Q: Which surface of the target does the binder cover?

A: The target is holo-[acyl-carrier-protein] synthase from bacteria, the enzyme that attaches the phosphopantetheine arm to acyl carrier protein. The binder, a nanobody, covers neighbouring strands, the loops beside them and one face of a helix. Greasy patches there alternate with polar groups. Every effect on binding described here comes from a computed interface score, not from an experiment, and the structures are modelled too.

Target sequence: MIIGIGTDIVEIERIREMIARHGDHFLNRCFTPNEIEYAQRHRDSAVRFSGRWAAKEAVVKVLGTGFVQGITFHDIEVISLHTGQPTVQLSGEALQISQQLKIAEIKLTISHAREYATATAIGVSA

Starting nanobody sequence: QVQLVESGGGLVQAEGSLRLSCLVSGDISRYYFLGWYRQAPGKQREFVARIDSLGGTDYADSVRGRFTISKDNSKKTLYLQMGSLQPEDTAVYYCRLYTVYGYWGQGTQVTVSS

A model of the two together, with the target as the first chain:
């Protein structure tokens, strides 16, 4: 059963500007070490960060809460299989809310075009 | 809800081998990652090996080339083949299954004597 659905779209240039302005402070606040390492393996890391950003926003919409009351970007980690397929790990407050909603699984997809990245997340019960 | 039962630990001489198993009560094909972690006395739990749902593997540098992770979906079992064991490999070994949540086994003791 579908418990919730979320989607988000973000301008890649917005993320590029935030990286340029704030550097490591922005990256460490919004992304896990694994996500930073993944994105920085590629020349245009802003595209990869934008996809992760959109994914975290989409997942928070599945939870129905937004980034409030202790939910942080670090609570939602995107981890790719060796094929590149994205998956989601939850921790902290996001994990607790997902358990209250009886979410057993979150399906995730990420796409980008020249100017935008988008993600869709679906929370599914057992 | 999900039950994980590790087995195969024990006492082994240095340079020896052991095979750990983790039997799962449910379908393991649905988990994005399955892995082994270990914790030596007085140390933090550390990553050992991981296999993803599509068969990709990753290893800690300290065990690469000596340990092999595998799974058998039909037997609902995750394996760790440990070779060329050293005293530094002495630890409690835990299996972990992961989708959106992580599940831990209770652990199995591996002791490598010199």

Q: How do the nanobody's loops divide this surface, and how are the trials compared?

A: Residues are numbered sequentially along each chain. CDR1 and CDR2 face the target's I79, L81, H82, T83 and T87. CDR3 lies along Q89, L90 and I106 and reaches L95, S98, Q99 and I103. Each trial makes one or two substitutions in the parent, the best design so far. A variant that ranks higher becomes the new parent; otherwise the parent stays.

### Trial 1: D52R and Y98P

Q: What do D52R in CDR2 and Y98P in CDR3 do together?

A: The pair ranks far lower than the parent, which stays. In the parent, D52 packs on the target's L81 and H82, and its side chain hydrogen-bonds to both the backbone and the side chain of H82. Y98 packs on Q89. The variant has no reliable modelled pose, so its own contacts are unknown. Arginine reverses the charge beside H82, which probably hurts, though Y98P may share the blame.

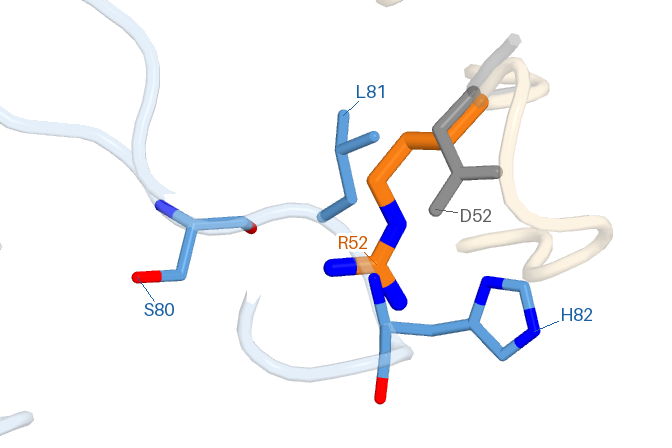
D52R laid onto the earlier pose near target S80, L81 and H82, with the old side chain gray, the new one orange and the target blue. Only one of the repeated predictions is pictured each time, with dashes for its possible hydrogen bonds; some don't hold up in repeat predictions, and the text doesn't count them.

### Trial 2: D52F and G56H

Q: How does CDR2 fare with D52F and G56H?

A: The modelled interface deteriorates badly, and the parent is kept. D52 loses the acidic group that hydrogen-bonds to H82, while G56, whose backbone also hydrogen-bonds to H82, gains a bulky ring. No dependable pose shows what replaces these contacts. A likely factor is that phenylalanine cannot offer the polar contacts of aspartate.

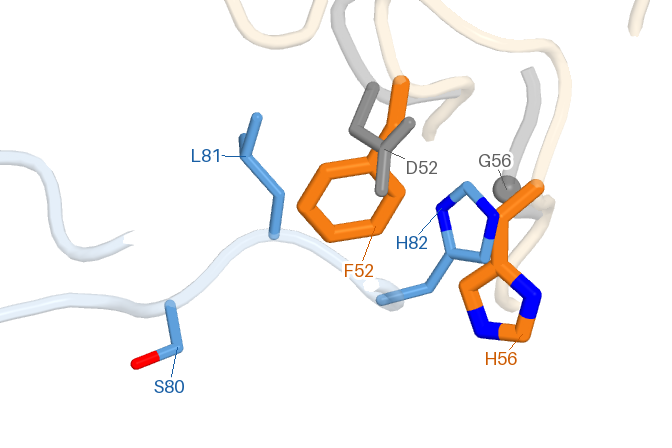
D52F and G56H laid onto the earlier pose, beside target S80, L81 and H82.

### Trial 3: Y32H and S53F

Q: And if Y32H in CDR1 is joined by S53F in CDR2?

A: Predicted affinity decreases greatly, so the parent remains. Y32 packs on the target's T87 and its side chain hydrogen-bonds to the backbone of I106; S53 only grazes L81. The variant's pose is too uncertain to read. Phenylalanine is much bulkier than serine and may crowd its spot, but the trial cannot separate that from the loss of Y32.

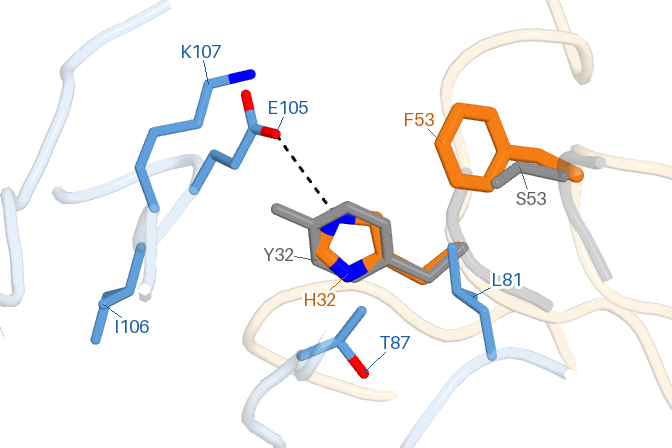
Y32H and S53F near target L81, T87, E105, I106 and K107.

### Trial 4: L54M and V100A

Q: What follows from L54M in CDR2 with V100A in CDR3?

A: This variant scores far below the parent, which carries on. L54 packs on the target's L81 and T83. V100 packs on L90 and I106, and its backbone pairs with that of L90. The new contacts cannot be modelled with confidence. Alanine covers less greasy surface than valine, a plausible part of the loss; the share due to L54M is unknown.

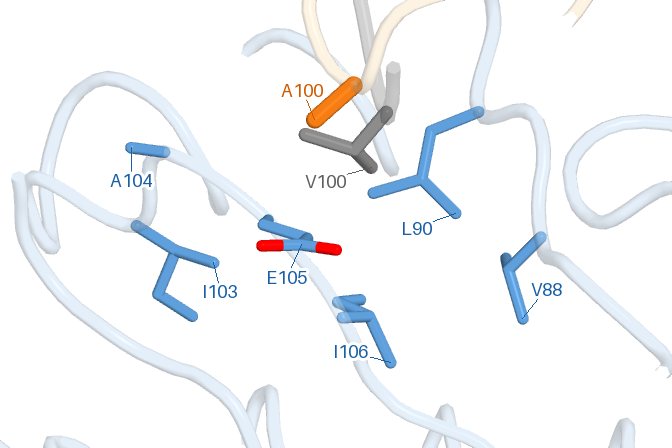
V100A near target V88, L90, I103, A104, E105 and I106.

### Trial 5: V100E and Y101F

Q: Can CDR3 take V100E and Y101F side by side?

A: No: it ranks far lower, and the parent holds its place. Y101 packs on the target's L95, Q99 and I103, and its side chain hydrogen-bonds to S98 and to the backbone of S98 and I103. Phenylalanine keeps the ring but lacks the hydroxyl. V100E puts a negative charge where valine meets greasy L90 and I106, which may be costly. Without a trustworthy pose, neither substitution can be singled out.

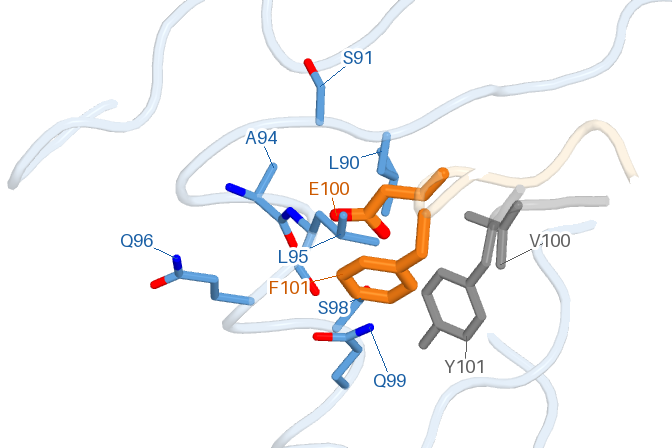
V100E and Y101F laid onto the earlier pose, near target L90, S91, A94, L95, Q96, S98 and Q99.

### Trial 6: Y32I and G56N

Q: What is the effect of Y32I in CDR1 plus G56N in CDR2?

A: Strongly negative: the modelled interface deteriorates and the parent is unchanged. Y32 packs on the target's T87 and holds the backbone of I106 through its side chain, while the backbone of G56 holds H82. The variant's placement is unclear. Isoleucine has no polar group with which to replace tyrosine's hydrogen bond, a probable handicap, but G56N changes at the same time.

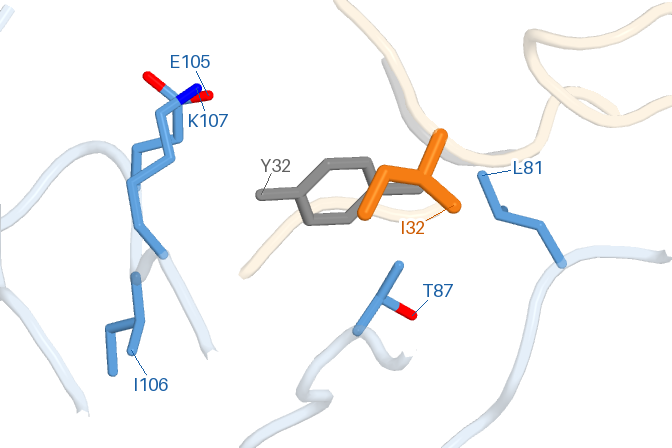
Y32I laid onto the earlier pose, near target L81, T87, E105, I106 and K107.

### Trial 7: T99S and Y101R

Q: How does the design respond to T99S and Y101R in CDR3?

A: It scores below the parent, a clear drop but a smaller one than in the trials before it. The parent stays. T99 has only glancing contact with the target's V88, Q89, A104 and E105, whereas Y101 packs on L95, Q99 and I103 and hydrogen-bonds around S98 and I103. The new pose is not reliable. Arginine loses tyrosine's aromatic ring and adds a positive charge, a likely problem against L95 and I103.

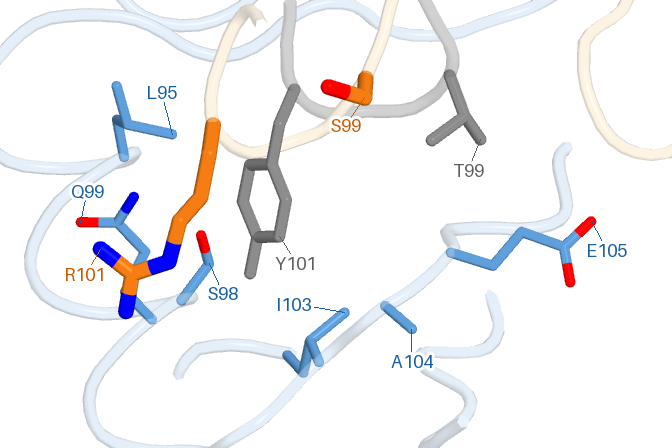
Y101R and T99S laid onto the earlier pose, near target L95, S98, Q99, I103, A104 and E105.

### Trial 8: L54E and V100T

Q: What comes of L54E in CDR2 with V100T in CDR3?

A: Predicted affinity decreases by a wide margin, leaving the parent in place. L54 packs on the target's L81 and T83; V100 packs on L90 and I106 beside its backbone pairing with L90. How the variant sits is uncertain. Glutamate brings charge to a spot where leucine makes greasy contact, so L54E is a reasonable suspect, but this trial alone does not prove it.

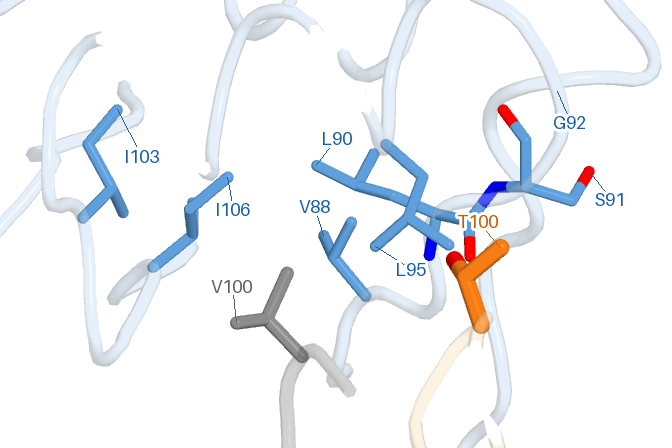
V100T laid onto the earlier pose, near target V88, L90, S91, G92, L95, I103 and I106.

### Trial 9: V100G and Y101K

Q: Do V100G and Y101K suit the middle of CDR3?

A: The variant ranks much lower, so the parent is retained. V100 loses the side chain that packs on the target's L90 and I106. Y101 loses the ring that packs on L95, Q99 and I103, along with the hydroxyl that bonds near S98 and I103. No firm pose is available. Glycine has no side chain to cover the greasy patch, which probably contributes.

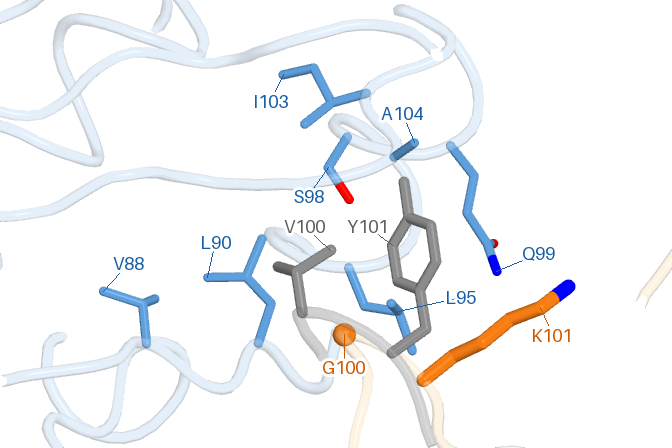
V100G and Y101K laid onto the earlier pose, near target V88, L90, L95, S98, Q99, I103 and A104.

### Trial 10: D52Y and G56K

Q: What if CDR2 carries D52Y and G56K?

A: The modelled interface deteriorates severely, and the parent is not replaced. Both positions serve the target's H82: D52 through its side chain, which also packs on L81, and G56 through its backbone. The variant's contacts cannot be read with confidence. Tyrosine is larger than aspartate and lacks its negative charge, so it may fit poorly here, though G56K could matter as much.

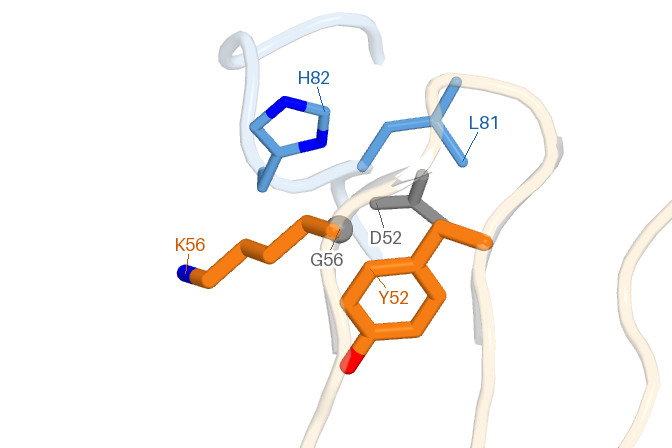
D52Y and G56K laid onto the earlier pose, near target L81 and H82.

### Trial 11: G102S

Q: What does the single substitution G102S do near the end of CDR3?

A: It ranks higher than the parent and becomes the new parent. G102 has no steady contact with the target, while S102 forms a hydrogen bond to Q89. The likely reason is simple: serine brings a small polar group to a polar neighbour, where glycine has no side chain at all.

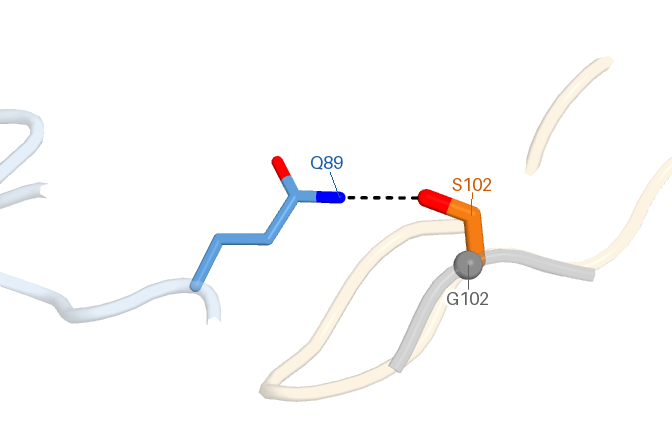
G102S near target Q89.

### Trial 12: T99I

Q: With S102 now in the parent, how does T99I perform alone?

A: It scores far below the parent, so T99 stays. T99 only brushes the target's V88, Q89 and A104; I99 packs on E105, and V100 gains packing on A104. Elsewhere, Y101 loses its hydrogen bond to the target's S98 and its packing on I103, and S102 loses its bond to Q89. Isoleucine is greasier than threonine and meets a charged residue, which may be a poor trade.

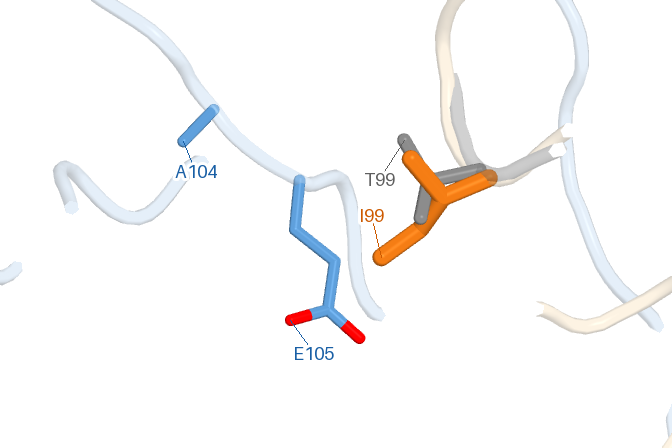
T99I near target A104 and E105.

### Trial 13: G56T

Q: How does G56T in CDR2 behave on its own?

A: Predicted affinity decreases sharply, and the parent keeps G56. Here the loss belongs to this one substitution. The backbone of G56 hydrogen-bonds to the target's H82, but the variant yields no clear pose to show whether that bond survives. Threonine adds bulk where glycine has none, which may disturb the close approach to H82.

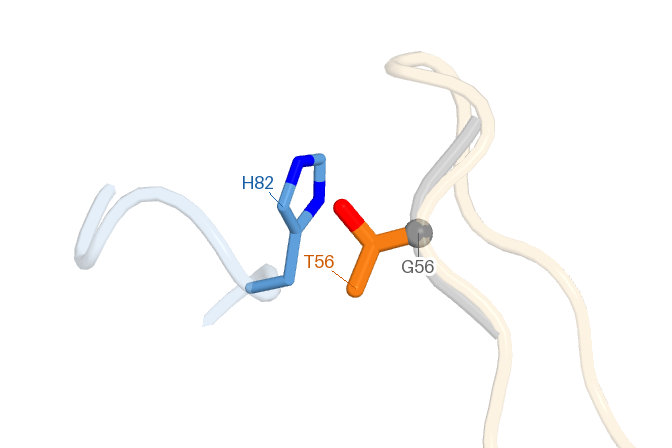
G56T laid onto the earlier pose, near target H82.

### Trial 14: Y101I

Q: What does Y101I, again a lone substitution, reveal about CDR3?

A: The modelled interface becomes much worse, and the parent stays. Y101 packs on the target's L95, Q99, I103 and A104, and its side chain hydrogen-bonds to S98 and to the backbone of I103. I101 keeps only the packing on L95. Isoleucine has neither an aromatic ring nor a polar group, which fits the loss.

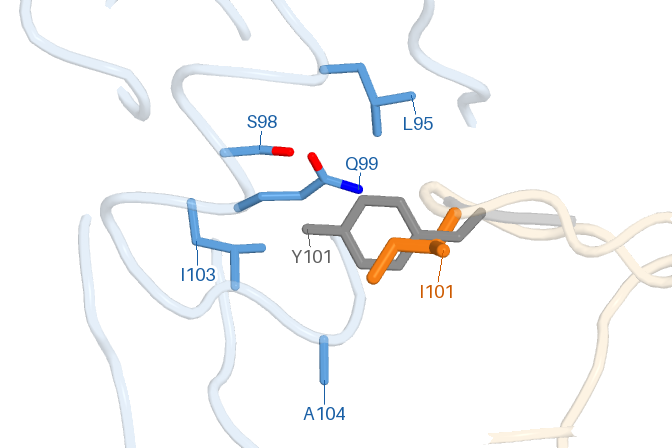
Y101I near target L95, S98, Q99, I103 and A104.

### Trial 15: G55N and V100T

Q: How do G55N in CDR2 and V100T in CDR3 do together?

A: The pair scores above the parent and is carried forward. N55 grazes the target's H82 just as G55 does. T100 keeps the backbone pairing with L90 and the packing on L90 and I106, then adds packing on E105 and a side-chain hydrogen bond to the backbone of I106. Threonine is close to valine in size but has a hydroxyl, which may explain the gain, although G55N is not tested apart. V100T also appears in trial 8, which deepens suspicion of L54E there.

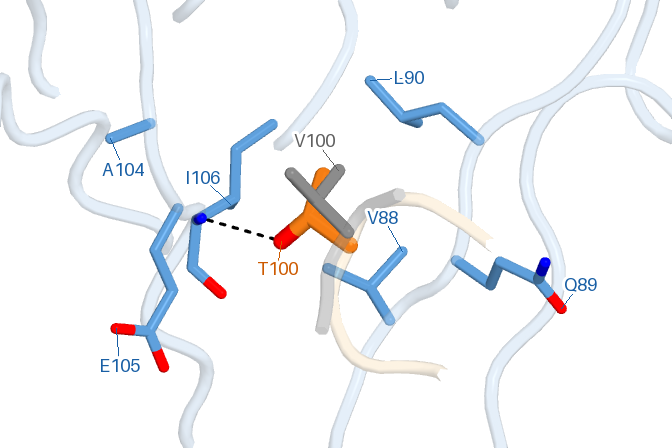
V100T near target V88, Q89, L90, A104, E105 and I106.

### Trial 16: F33Y and T100L

Q: The parent now has N55, T100 and S102. What do F33Y in CDR1 and T100L in CDR3 change?

A: They send the variant far down the ranking, and the parent survives. F33 packs on the target's I79, S80, L81 and T87. T100 packs on L90, E105 and I106, with hydrogen bonds to the backbone of L90 and I106. The new pose is unresolved. Leucine cannot supply threonine's side-chain hydrogen bond, a probable cost, but F33Y may also weigh in.

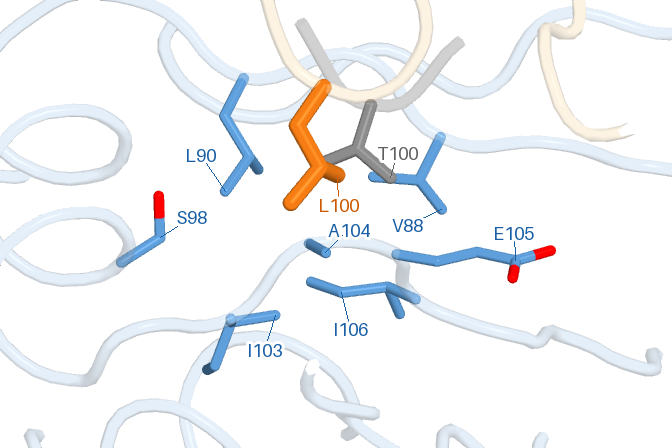
T100L near target V88, L90, S98, I103, A104, E105 and I106.

### Trial 17: L34M and Y98S

Q: What is the result of L34M in CDR1 with Y98S in CDR3?

A: The modelled interface improves, and this variant becomes the parent. Residue 34 has no steady target contact as either leucine or methionine. Y98 packs on the target's I79 and Q89; the binder's S98 gives up that packing and hydrogen-bonds to Q89. A small polar side chain may simply suit Q89 better, though L34M could contribute indirectly.

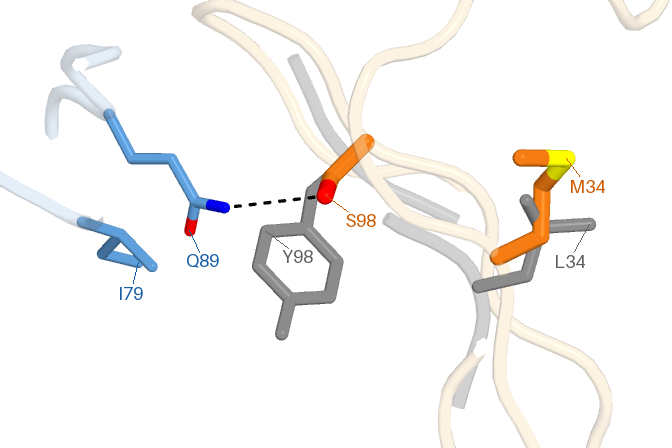
Y98S and L34M near target I79 and Q89.

### Trial 18: D52E and G56P

Q: Does CDR2 accept D52E with G56P?

A: It does not: predicted affinity decreases heavily and the parent stands. E52 keeps every listed contact of D52 with the target's L81 and H82. P56 packs on H82 but loses the backbone hydrogen bond of G56. Y32 gains packing on L81, while L54 loses its packing on L81 and T83. Proline is more rigid than glycine and may shift the loop, yet D52E is not cleared.

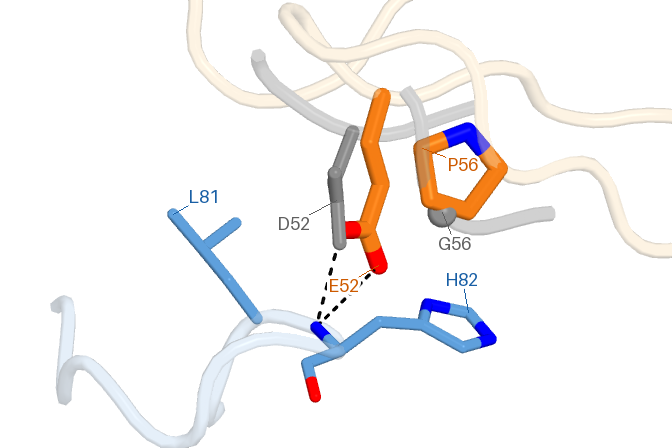
D52E and G56P near target L81 and H82.

### Trial 19: F33V and Y101Q

Q: What do F33V in CDR1 and Y101Q in CDR3 bring?

A: The variant scores far below the parent, which is kept. F33 packs on the target's I79, S80 and L81. Y101 packs on L95, S98, Q99, I103 and A104, and hydrogen-bonds to S98 and to the backbone of I103. No convincing pose shows what remains. Both substitutions remove an aromatic ring from a packed position, which probably weakens the fit.

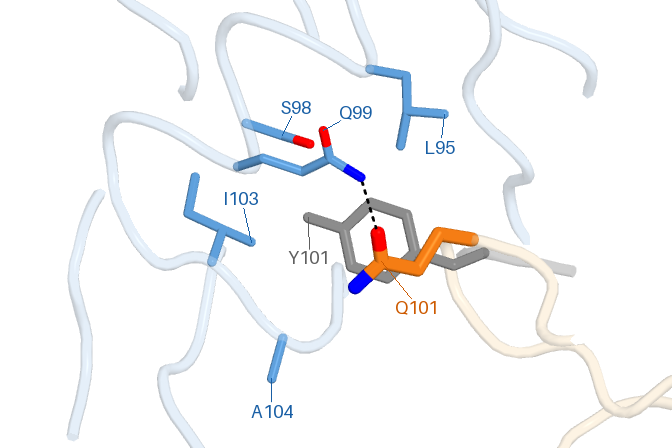
Y101Q near target L95, S98, Q99, I103 and A104.

### The design that remains

Q: Which design is the overall best?

A: It is the parent from trial 17, with L34M, G55N, Y98S, V100T and G102S. It ranks far higher than the starting design, and its modelled interface is confident. Y32 now packs on the target's T87 and E105 and hydrogen-bonds to E105, and the binder's R96 hydrogen-bonds to Q89.

Final nanobody sequence: QVQLVESGGGLVQAEGSLRLSCLVSGDISRYYFMGWYRQAPGKQREFVARIDSLNGTDYADSVRGRFTISKDNSKKTLYLQMGSLQPEDTAVYYCRLSTTYSYWGQGTQVTVSS

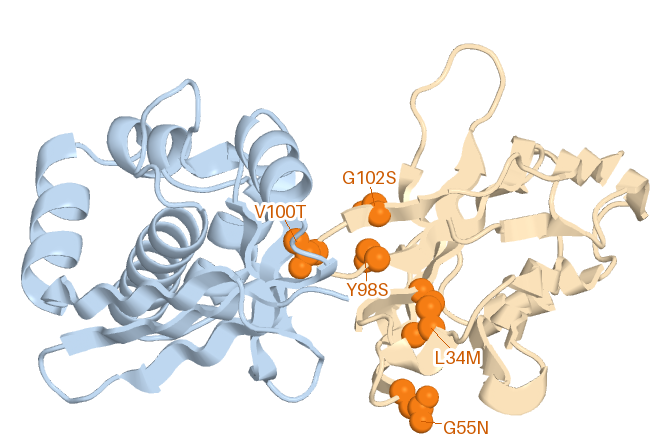
The whole final complex, target pale blue and binder pale orange, with side chains that differ from the start as orange spheres.

### What this target wants

Q: Which binder positions carry the interface, and what does each need?

A: The predictions favor tyrosine at 101, where a ring and a polar group meet the target's L95, S98 and I103. Y101I fails alone; the other replacements fail in pairs, so the hydroxyl's own worth is unsettled. At 100 they favor threonine, which covers L90 and I106 and adds a hydrogen bond. Serine at 102 suits Q89, as a lone substitution shows; serine at 98 seems to as well, though it arrives with L34M.

In CDR2, glycine at 56 looks important: G56T fails alone, and every other replacement tried there sits in a losing pair. Aspartate at 52 serves H82, and leucine at 54 covers L81 and T83. In CDR1, Y32 and F33 are best kept, though only paired trials support that.

Q: What is best avoided?

A: The predictions advise against isoleucine at 99 and against side chains larger than glycine's at 56. They also give reason for caution about charge at 54 or 100, and about losing the acid at 52 or the aromatic ring at 101, though most of that evidence comes from paired substitutions. The gains come from small polar side chains along the strands, with the greasy and aromatic anchors left in place.